The starting design is a nanobody of 112 residues, modelled against the bacterial RNA-binding protein KhpA. Its binding loops lie across a helix and the edge of a neighbouring strand of the target.

Target sequence: MVTMEEELIAYIARALVDRPGEVTVTKSPGEGLEILQLRVASEDVGKVIGKHGRIARALRTLLSASAHASQTRYALEIID

Starting design: EVQLVESGGGLVQAGGSLRLSCVASGITLEYSLNAWYRQPPGNERDWVATILGSAPVYADSVKGRFTVSRDNAKNTLYLQMNSLEPEDTATYYCWDDNGDIWGQGTLVTVSS

Backbone model:
Amino acid sequence: MVTMEEELIAYIARALVDRPGEVTVTKSPGEGLEILQLRVASEDVGKVIGKHGRIARALRTLLSASAHASQTRYALEIID
Amino acid sequence: EVQLVESGGGLVQAGGSLRLSCVASGITLEYSLNAWYRQPPGNERDWVATILGSAPVYADSVKGRFTVSRDNAKNTLYLQMNSLEPEDTATYYCWDDNGDIWGQGTLVTVSS
Repeated sequence: MVTMEEELIAYIARALVDRPGEVTVTKSPGEGLEILQLRVASEDVGKVIGKHGRIARALRTLLSASAHASQTRYALEIID
Repeated sequence: EVQLVESGGGLVQAGGSLRLSCVASGITLEYSLNAWYRQPPGNERDWVATILGSAPVYADSVKGRFTVSRDNAKNTLYLQMNSLEPEDTATYYCWDDNGDIWGQGTLVTVSS
């Protein structure tokens, strides 16, 4: 079952990229946290990181806020 | 104690290459947002590149010439700088988003 955090990241990423059909988010366990792996088309990587990393920072902030509510720690990885 | 330590700077001729390293201690770089910045002499600190996971983004002025990467086993961030130009002369700093941590910098001088 897809978690709220997976759906949130996927929804935002699809709104930012040129090829939304190539967006996937998968979850895997890490040491004391859940890792969300965002995959986008290689030409869309810059759109989900943003200049100066601003988009990636915003996504990490959203996940941090969700972690406080759910008491689950999340990390975000972007995979092309 | 949390620390980022840059190394690998030096004097290099235009067109040359250097590889900078940033070793982290007290903090883990994996799963964090990491970046390189540079401060040219007498100027403000400029953004160079950012990496999250395996995905990098570069400033237009370095795109195609610089490559950022991270070795998670060594907890080390790298900046491979090719085709260096005199305008790349600066003190290079690494940065980690968790706790807004900066290194002390490593000087790169590119002579013509």

Residues are numbered sequentially along each chain, not by an antibody scheme. Every structure and outcome here is computed, with no affinity measurement behind it.

In the binder's CDR1, Y31 rests on the target's L33, I35, A75 and E77 and makes a backbone hydrogen bond to R60. Binder E30 sits near the target's like-charged E77, and binder L33 lies against the helix at A56, R57 and R60. In CDR2, L52 fits among the target's R60, L76 and I78, S54 pairs backbone to backbone with I78, and A55 touches that same residue. Binder T50, V57 and framework W47 meet the target's G53, I49 and H52, respectively. From CDR3, W95 leans on the target's R57, D97 forms salt bridges with R57 and R60, and N98 hydrogen-bonds to R60.

All mutations are in the binder. Each mutant is made from, and compared with, the best design so far, called the reference.

After N98R, how well does the binder bind? Probably less well than before. N98 offers a neutral hydrogen-bonding partner to the target's R60, and arginine puts a positive charge beside that positive residue. Repulsion is a plausible cause, though the mutant's placement is too uncertain to show it. The starting design remains the reference.

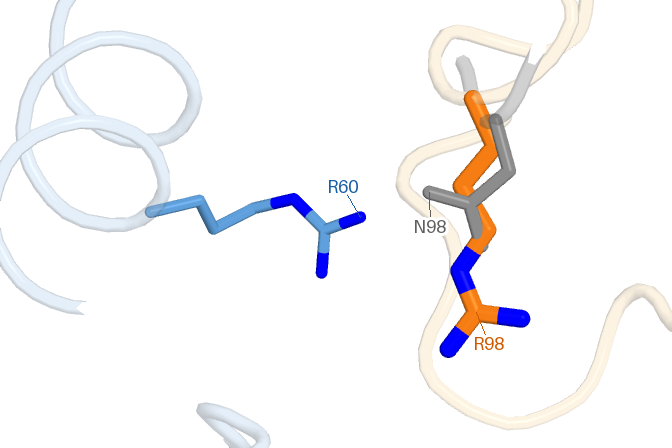
N98R beside the target's R60, with the old side chain in gray, the new one in orange and target residues in blue. In every panel, a dashed line is a polar contact in that particular model; some don't hold up in repeat predictions, and the text doesn't count them.

How does L52I alter the interaction with the target? The predicted interaction is greatly diminished, and the mutation is dropped. L52 nestles against the target's R60, L76 and I78. Isoleucine is just as large and hydrophobic but branches closer to the backbone. No reliable bound arrangement emerges, so the contacts cannot explain why so small a change costs so much in this design.

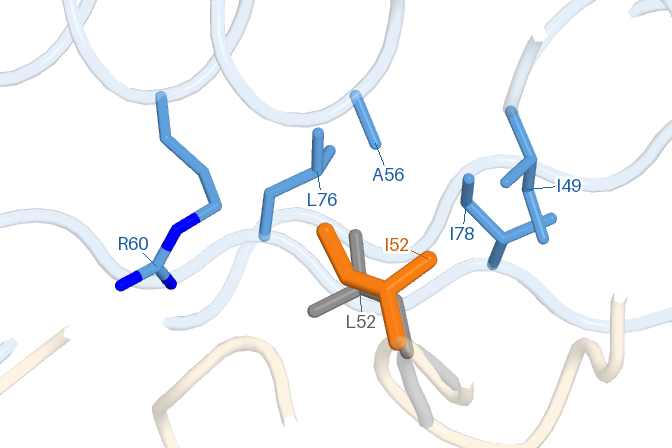
L52I, laid onto the earlier design's pose, among the target's I49, A56, R60, L76 and I78.

Does S32R raise, lower or preserve binding? It is predicted to lower it, so the serine stays. S32 in CDR1 only grazes the target's R60. The mutant cannot be positioned with confidence, but a long, positive side chain may well crowd or repel that arginine.

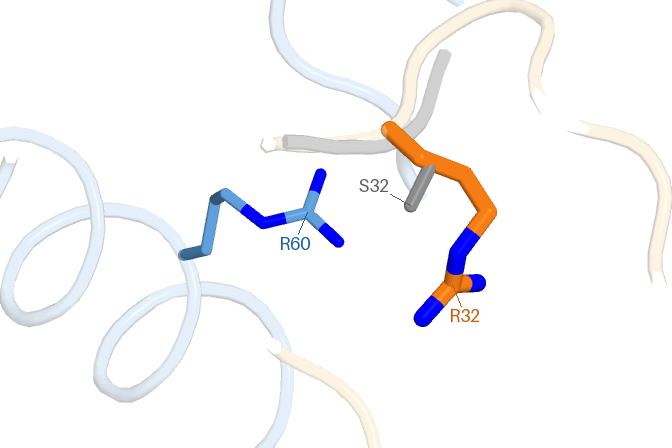
S32R next to the target's R60.

Would Y31H with L52P leave the binder binding any differently? Yes, far more weakly in the prediction, and neither is kept. Histidine offers a smaller, more polar ring to the target patch around I35 and A75. Proline removes the leucine's reach toward L76 and I78 and constrains the CDR2 backbone. Either could be responsible, and there is no dependable model of the complex to separate them.

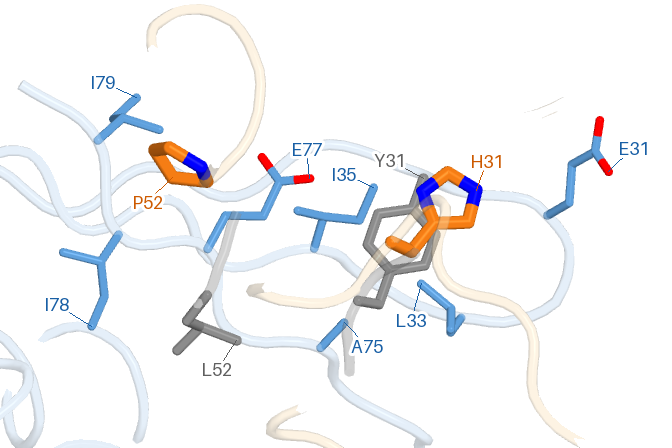
Y31H and L52P, with target residues including L33, I35, A75, E77 and I78.

Is binding stronger or weaker with L52I and D97E together? It is computed to be much weaker, and the reference stands. Glutamate keeps the charge that D97 presents to the target's R57 and R60, on a longer side chain, but where this mutant sits is unresolved. L52I alone causes a similar fall in this background, so the result says little about D97E.

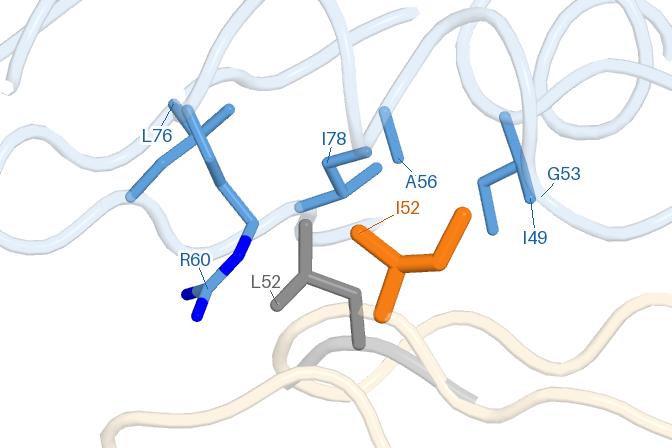
L52I from this double mutant, laid onto the earlier design's pose, near the target's I49, A56, R60, L76 and I78.

How well does the binder bind after W95F and D97N? Probably far less well, so both are discarded. Phenylalanine shrinks the aromatic surface lying against the target's R57, while asparagine removes the charge behind the salt bridges to R57 and R60. Both could loosen the hold on the helix, but the mutant finds no convincing position and neither change is tested alone.

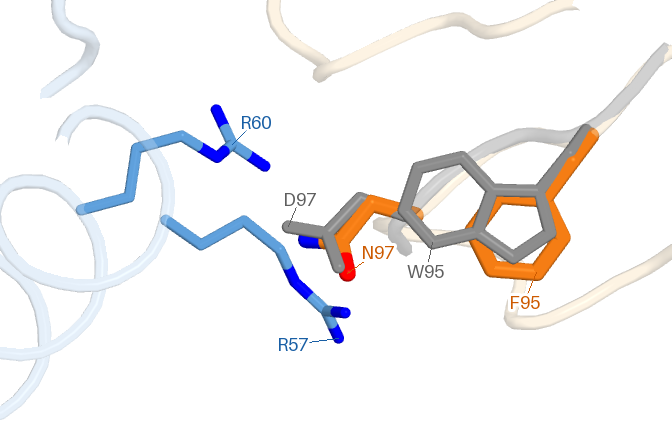
W95F and D97N, laid onto the earlier design's pose, facing the target's R57 and R60.

What do L52P and V57Y do to the interaction? It is expected to be sharply diminished, and the reference is unchanged. Proline again replaces the leucine that rests on the target's L76 and I78, and a bulky tyrosine replaces the valine touching I49. The binding geometry is left in doubt. Both proline mutants fare badly, which casts suspicion on proline without isolating it.

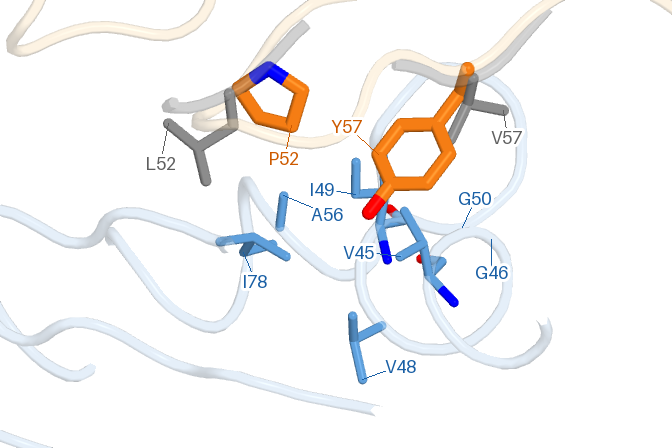
L52P and V57Y, laid onto the earlier design's pose, near the target's V45, I49, A56 and I78.

Is binding raised, lowered or preserved by L33M? It is roughly preserved in the model. Like leucine, methionine lies against the target's R57 and R60, but it trades A56 for G53, while binder T50 loses its own contact with G53. One hydrophobic chain seems to serve about as well as the other, and the reference keeps leucine.

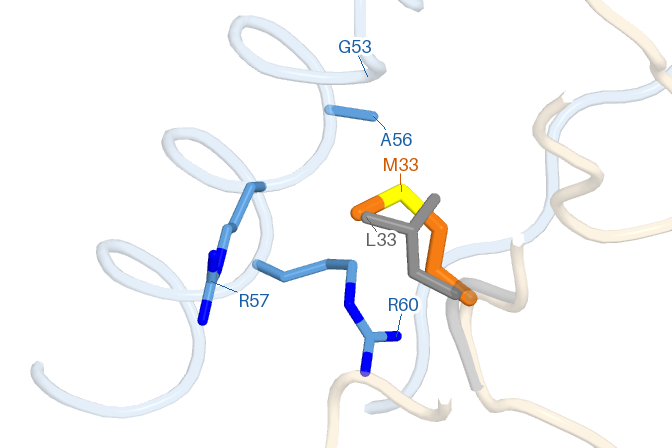
L33M against the target's G53, A56, R57 and R60.

Would E30R with S54T make any difference to binding? Yes, the mutant is predicted to bind far more strongly. At binder position 30, a like-charge encounter with the target's E77 becomes a salt bridge. T54 keeps the backbone pairing with the target's I78 and adds hydrogen bonds to D80, including its backbone.

The effects spread. Binder L52 and A55 now also pair with the backbone of I78, and binder Y31 hydrogen-bonds to the backbone of the target's E31. Binder L33 loses contact with R60, and D97 loses its salt bridge to R57. Better charge matching and a closer fit along the strand probably outweigh these losses, though the credit cannot be divided between the mutations. This mutant becomes the reference.

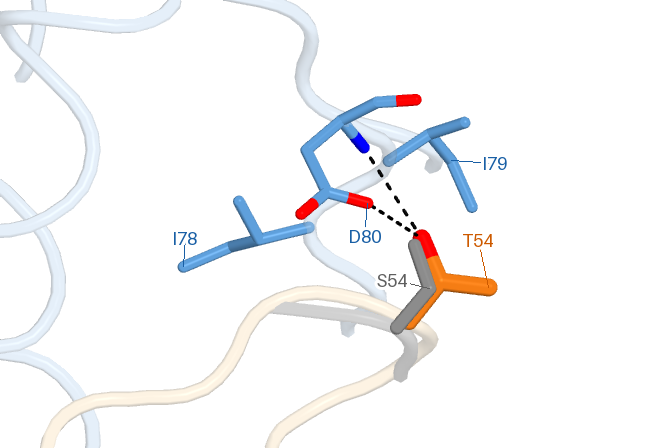
S54T alongside the target's I78, I79 and D80.

Which word fits binding after T50G, stronger or weaker? Neither, as the two designs are predicted to be about equal. T50 touches the target's G53, whereas glycine makes no lasting contact, and binder W47 also slips away from the target's K51. These contacts appear to contribute little. With nothing gained, threonine stays.

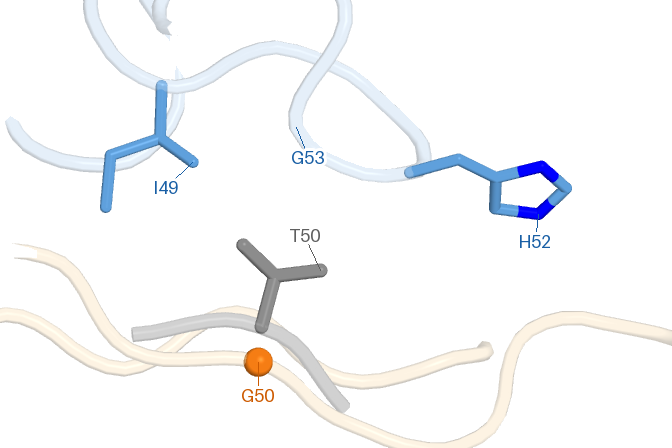
T50G near the target's I49, H52 and G53.

With T50V and L52V in place, how well does the binder bind? Probably much less well, and both are set aside. V50 swaps a hydroxyl for a methyl group beside the target's G53, and V52 shortens the side chain that reaches R60, L76 and I78. No trustworthy pose results. Since position 50 tolerates glycine, lost packing at 52 is the likelier cause, although valine could bring its own problem at 50.

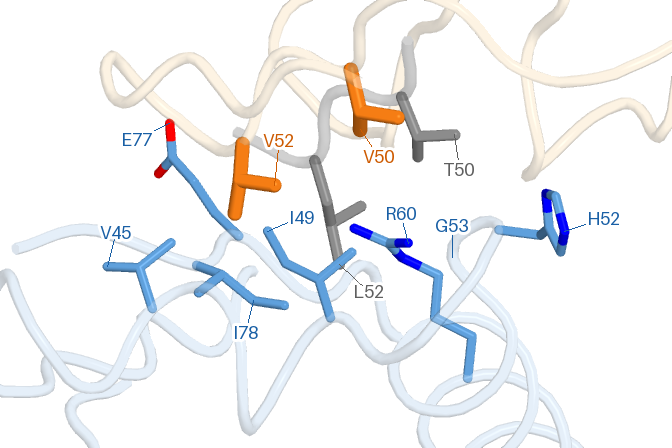
T50V and L52V, with target residues including I49, G53, R60 and I78.

How is the interaction altered by R30T and L52S? It is diminished in the prediction, so the reference holds. T30 gives up the salt bridge to the target's E77 and finds no steady replacement. S52 still touches I78 and hydrogen-bonds to its backbone, but no longer reaches R60 or L76. Binder Y31 shifts toward E77 and away from the target's E31 and L33, and T54 loses its bond to the D80 backbone. Binder L33 gains contact with A56 and R60, apparently too little to offset the lost charge pair and hydrophobic packing.

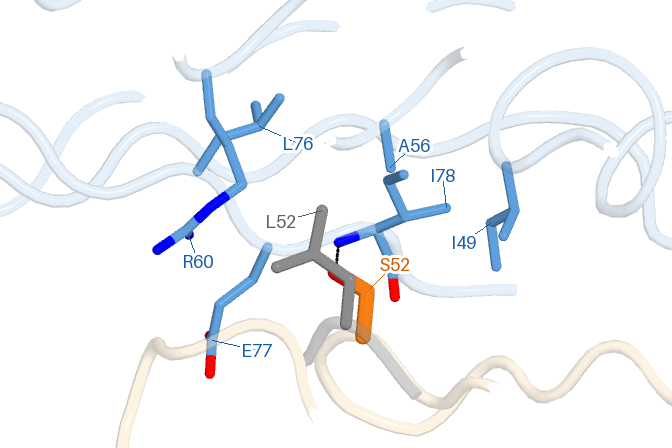
L52S among the target's I49, A56, R60, L76 and I78.

Do L52I and V57A together raise, lower or preserve binding? They are predicted to raise it. I52 keeps leucine's packing against the target's R60, L76 and I78 and extends it to I49 and A56. The smaller A57 still touches I49. Binder L33 settles against A56 and R60, and D97 rests against R60 as well.

The same L52I does badly in the starting design, so its surroundings evidently matter. Alanine may leave room for the isoleucine, or R30 and T54 may hold the loops in a position that suits it; these mutants cannot distinguish the two. Both mutations join the reference.

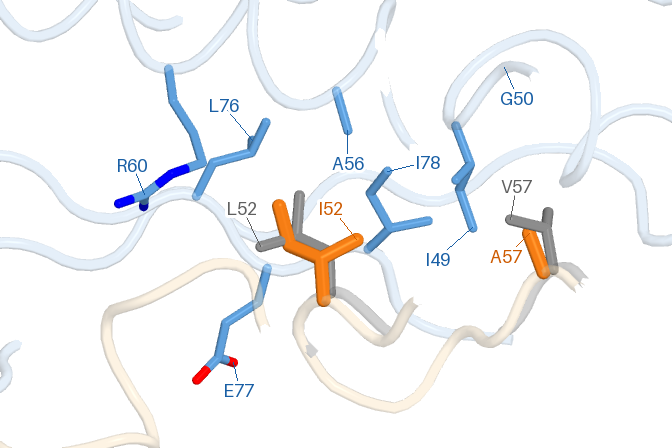
L52I and V57A, with target residues including I49, A56, R60, L76 and I78.

Would the binder bind any differently with D97E? Yes, more strongly, according to the model. In the reference, D97 touches both target arginines but forms a salt bridge only with R60. E97 bridges to both R57 and R60, and binder N98 regains its hydrogen bond to R60. The extra methylene probably gives the carboxylate the reach it needs. D97E is carried forward.

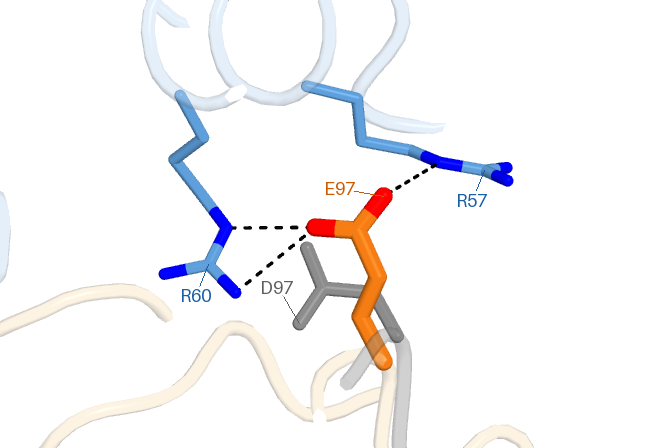
D97E facing the target's R57 and R60.

Do R30Y and A55V make binding stronger or weaker? Far weaker, by prediction, and neither is adopted. Tyrosine cannot replace the salt bridge from R30 to the target's E77. Valine adds bulk where A55 lies against the target's I78 and D80, and might disturb the backbone pairing there. The mutant has no well-defined position, so both explanations remain tentative.

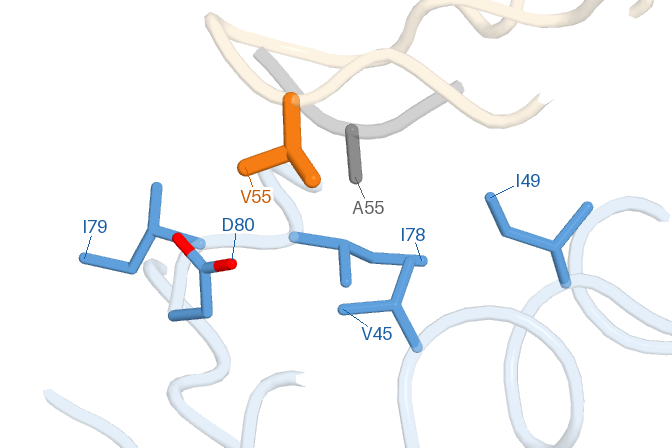
A55V near the target's V45, I49, I78, I79 and D80.

After E97S, how well does the binder bind? Probably far less well, so glutamate stays. Serine is short and uncharged and cannot reproduce the salt bridges to the target's R57 and R60. Although the mutant cannot be placed reliably, this single change supports the inference that negative charge matters here.

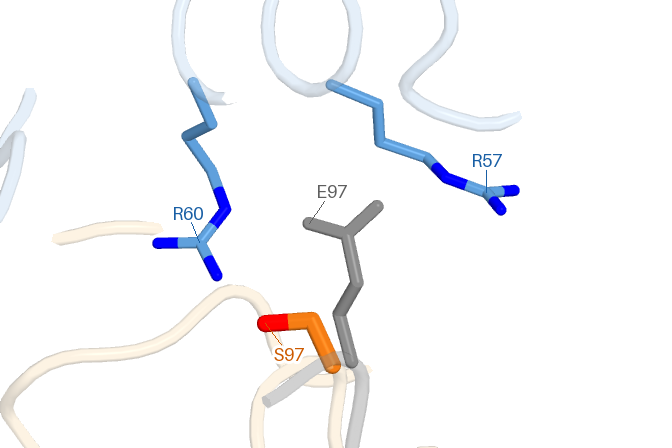
E97S, laid onto the earlier design's pose, beside the target's R57 and R60.

The best design overall carries E30R, L52I, S54T, V57A and D97E. Its interface is modelled with confidence, and it is predicted to bind far better than the starting design.

Final design: EVQLVESGGGLVQAGGSLRLSCVASGITLRYSLNAWYRQPPGNERDWVATIIGTAPAYADSVKGRFTVSRDNAKNTLYLQMNSLEPEDTATYYCWDENGDIWGQGTLVTVSS

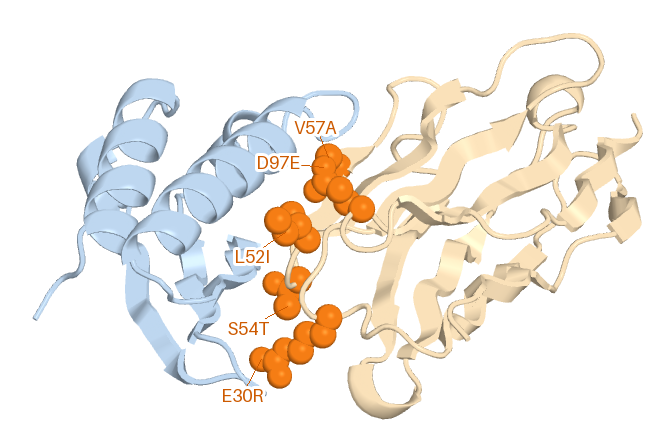
The whole final complex, with the target in pale blue, the binder in pale orange and the side chains that differ from the start as orange spheres.

For this target, the predictions favor complementary charges on either side of a hydrophobic centre. An acid at binder position 97, best as glutamate in the final setting, meets the target's R57 and R60, supported by W95 and the neutral N98. Arginine at binder position 30 meets the target's E77. Between them, position 52 needs a sizeable aliphatic side chain against the target's L76 and I78: leucine in the starting context, or isoleucine alongside R30, T54 and A57. The favored CDR2 pairs its backbone with I78, with threonine at 54 reaching D80 and alanine at 55. Binder Y31 covers the target's patch around I35 and A75, while position 33 accepts leucine or methionine and position 50 can do without its side chain.

The predictions argue against arginine at binder positions 32 or 98, near the target's R60, and against removing the charge at 97. Less certainly, because these changes come only in pairs, they also disfavor proline, serine or valine at 52, extra bulk at 55 or 57, smaller rings at 31 or 95, and loss of the positive charge at 30.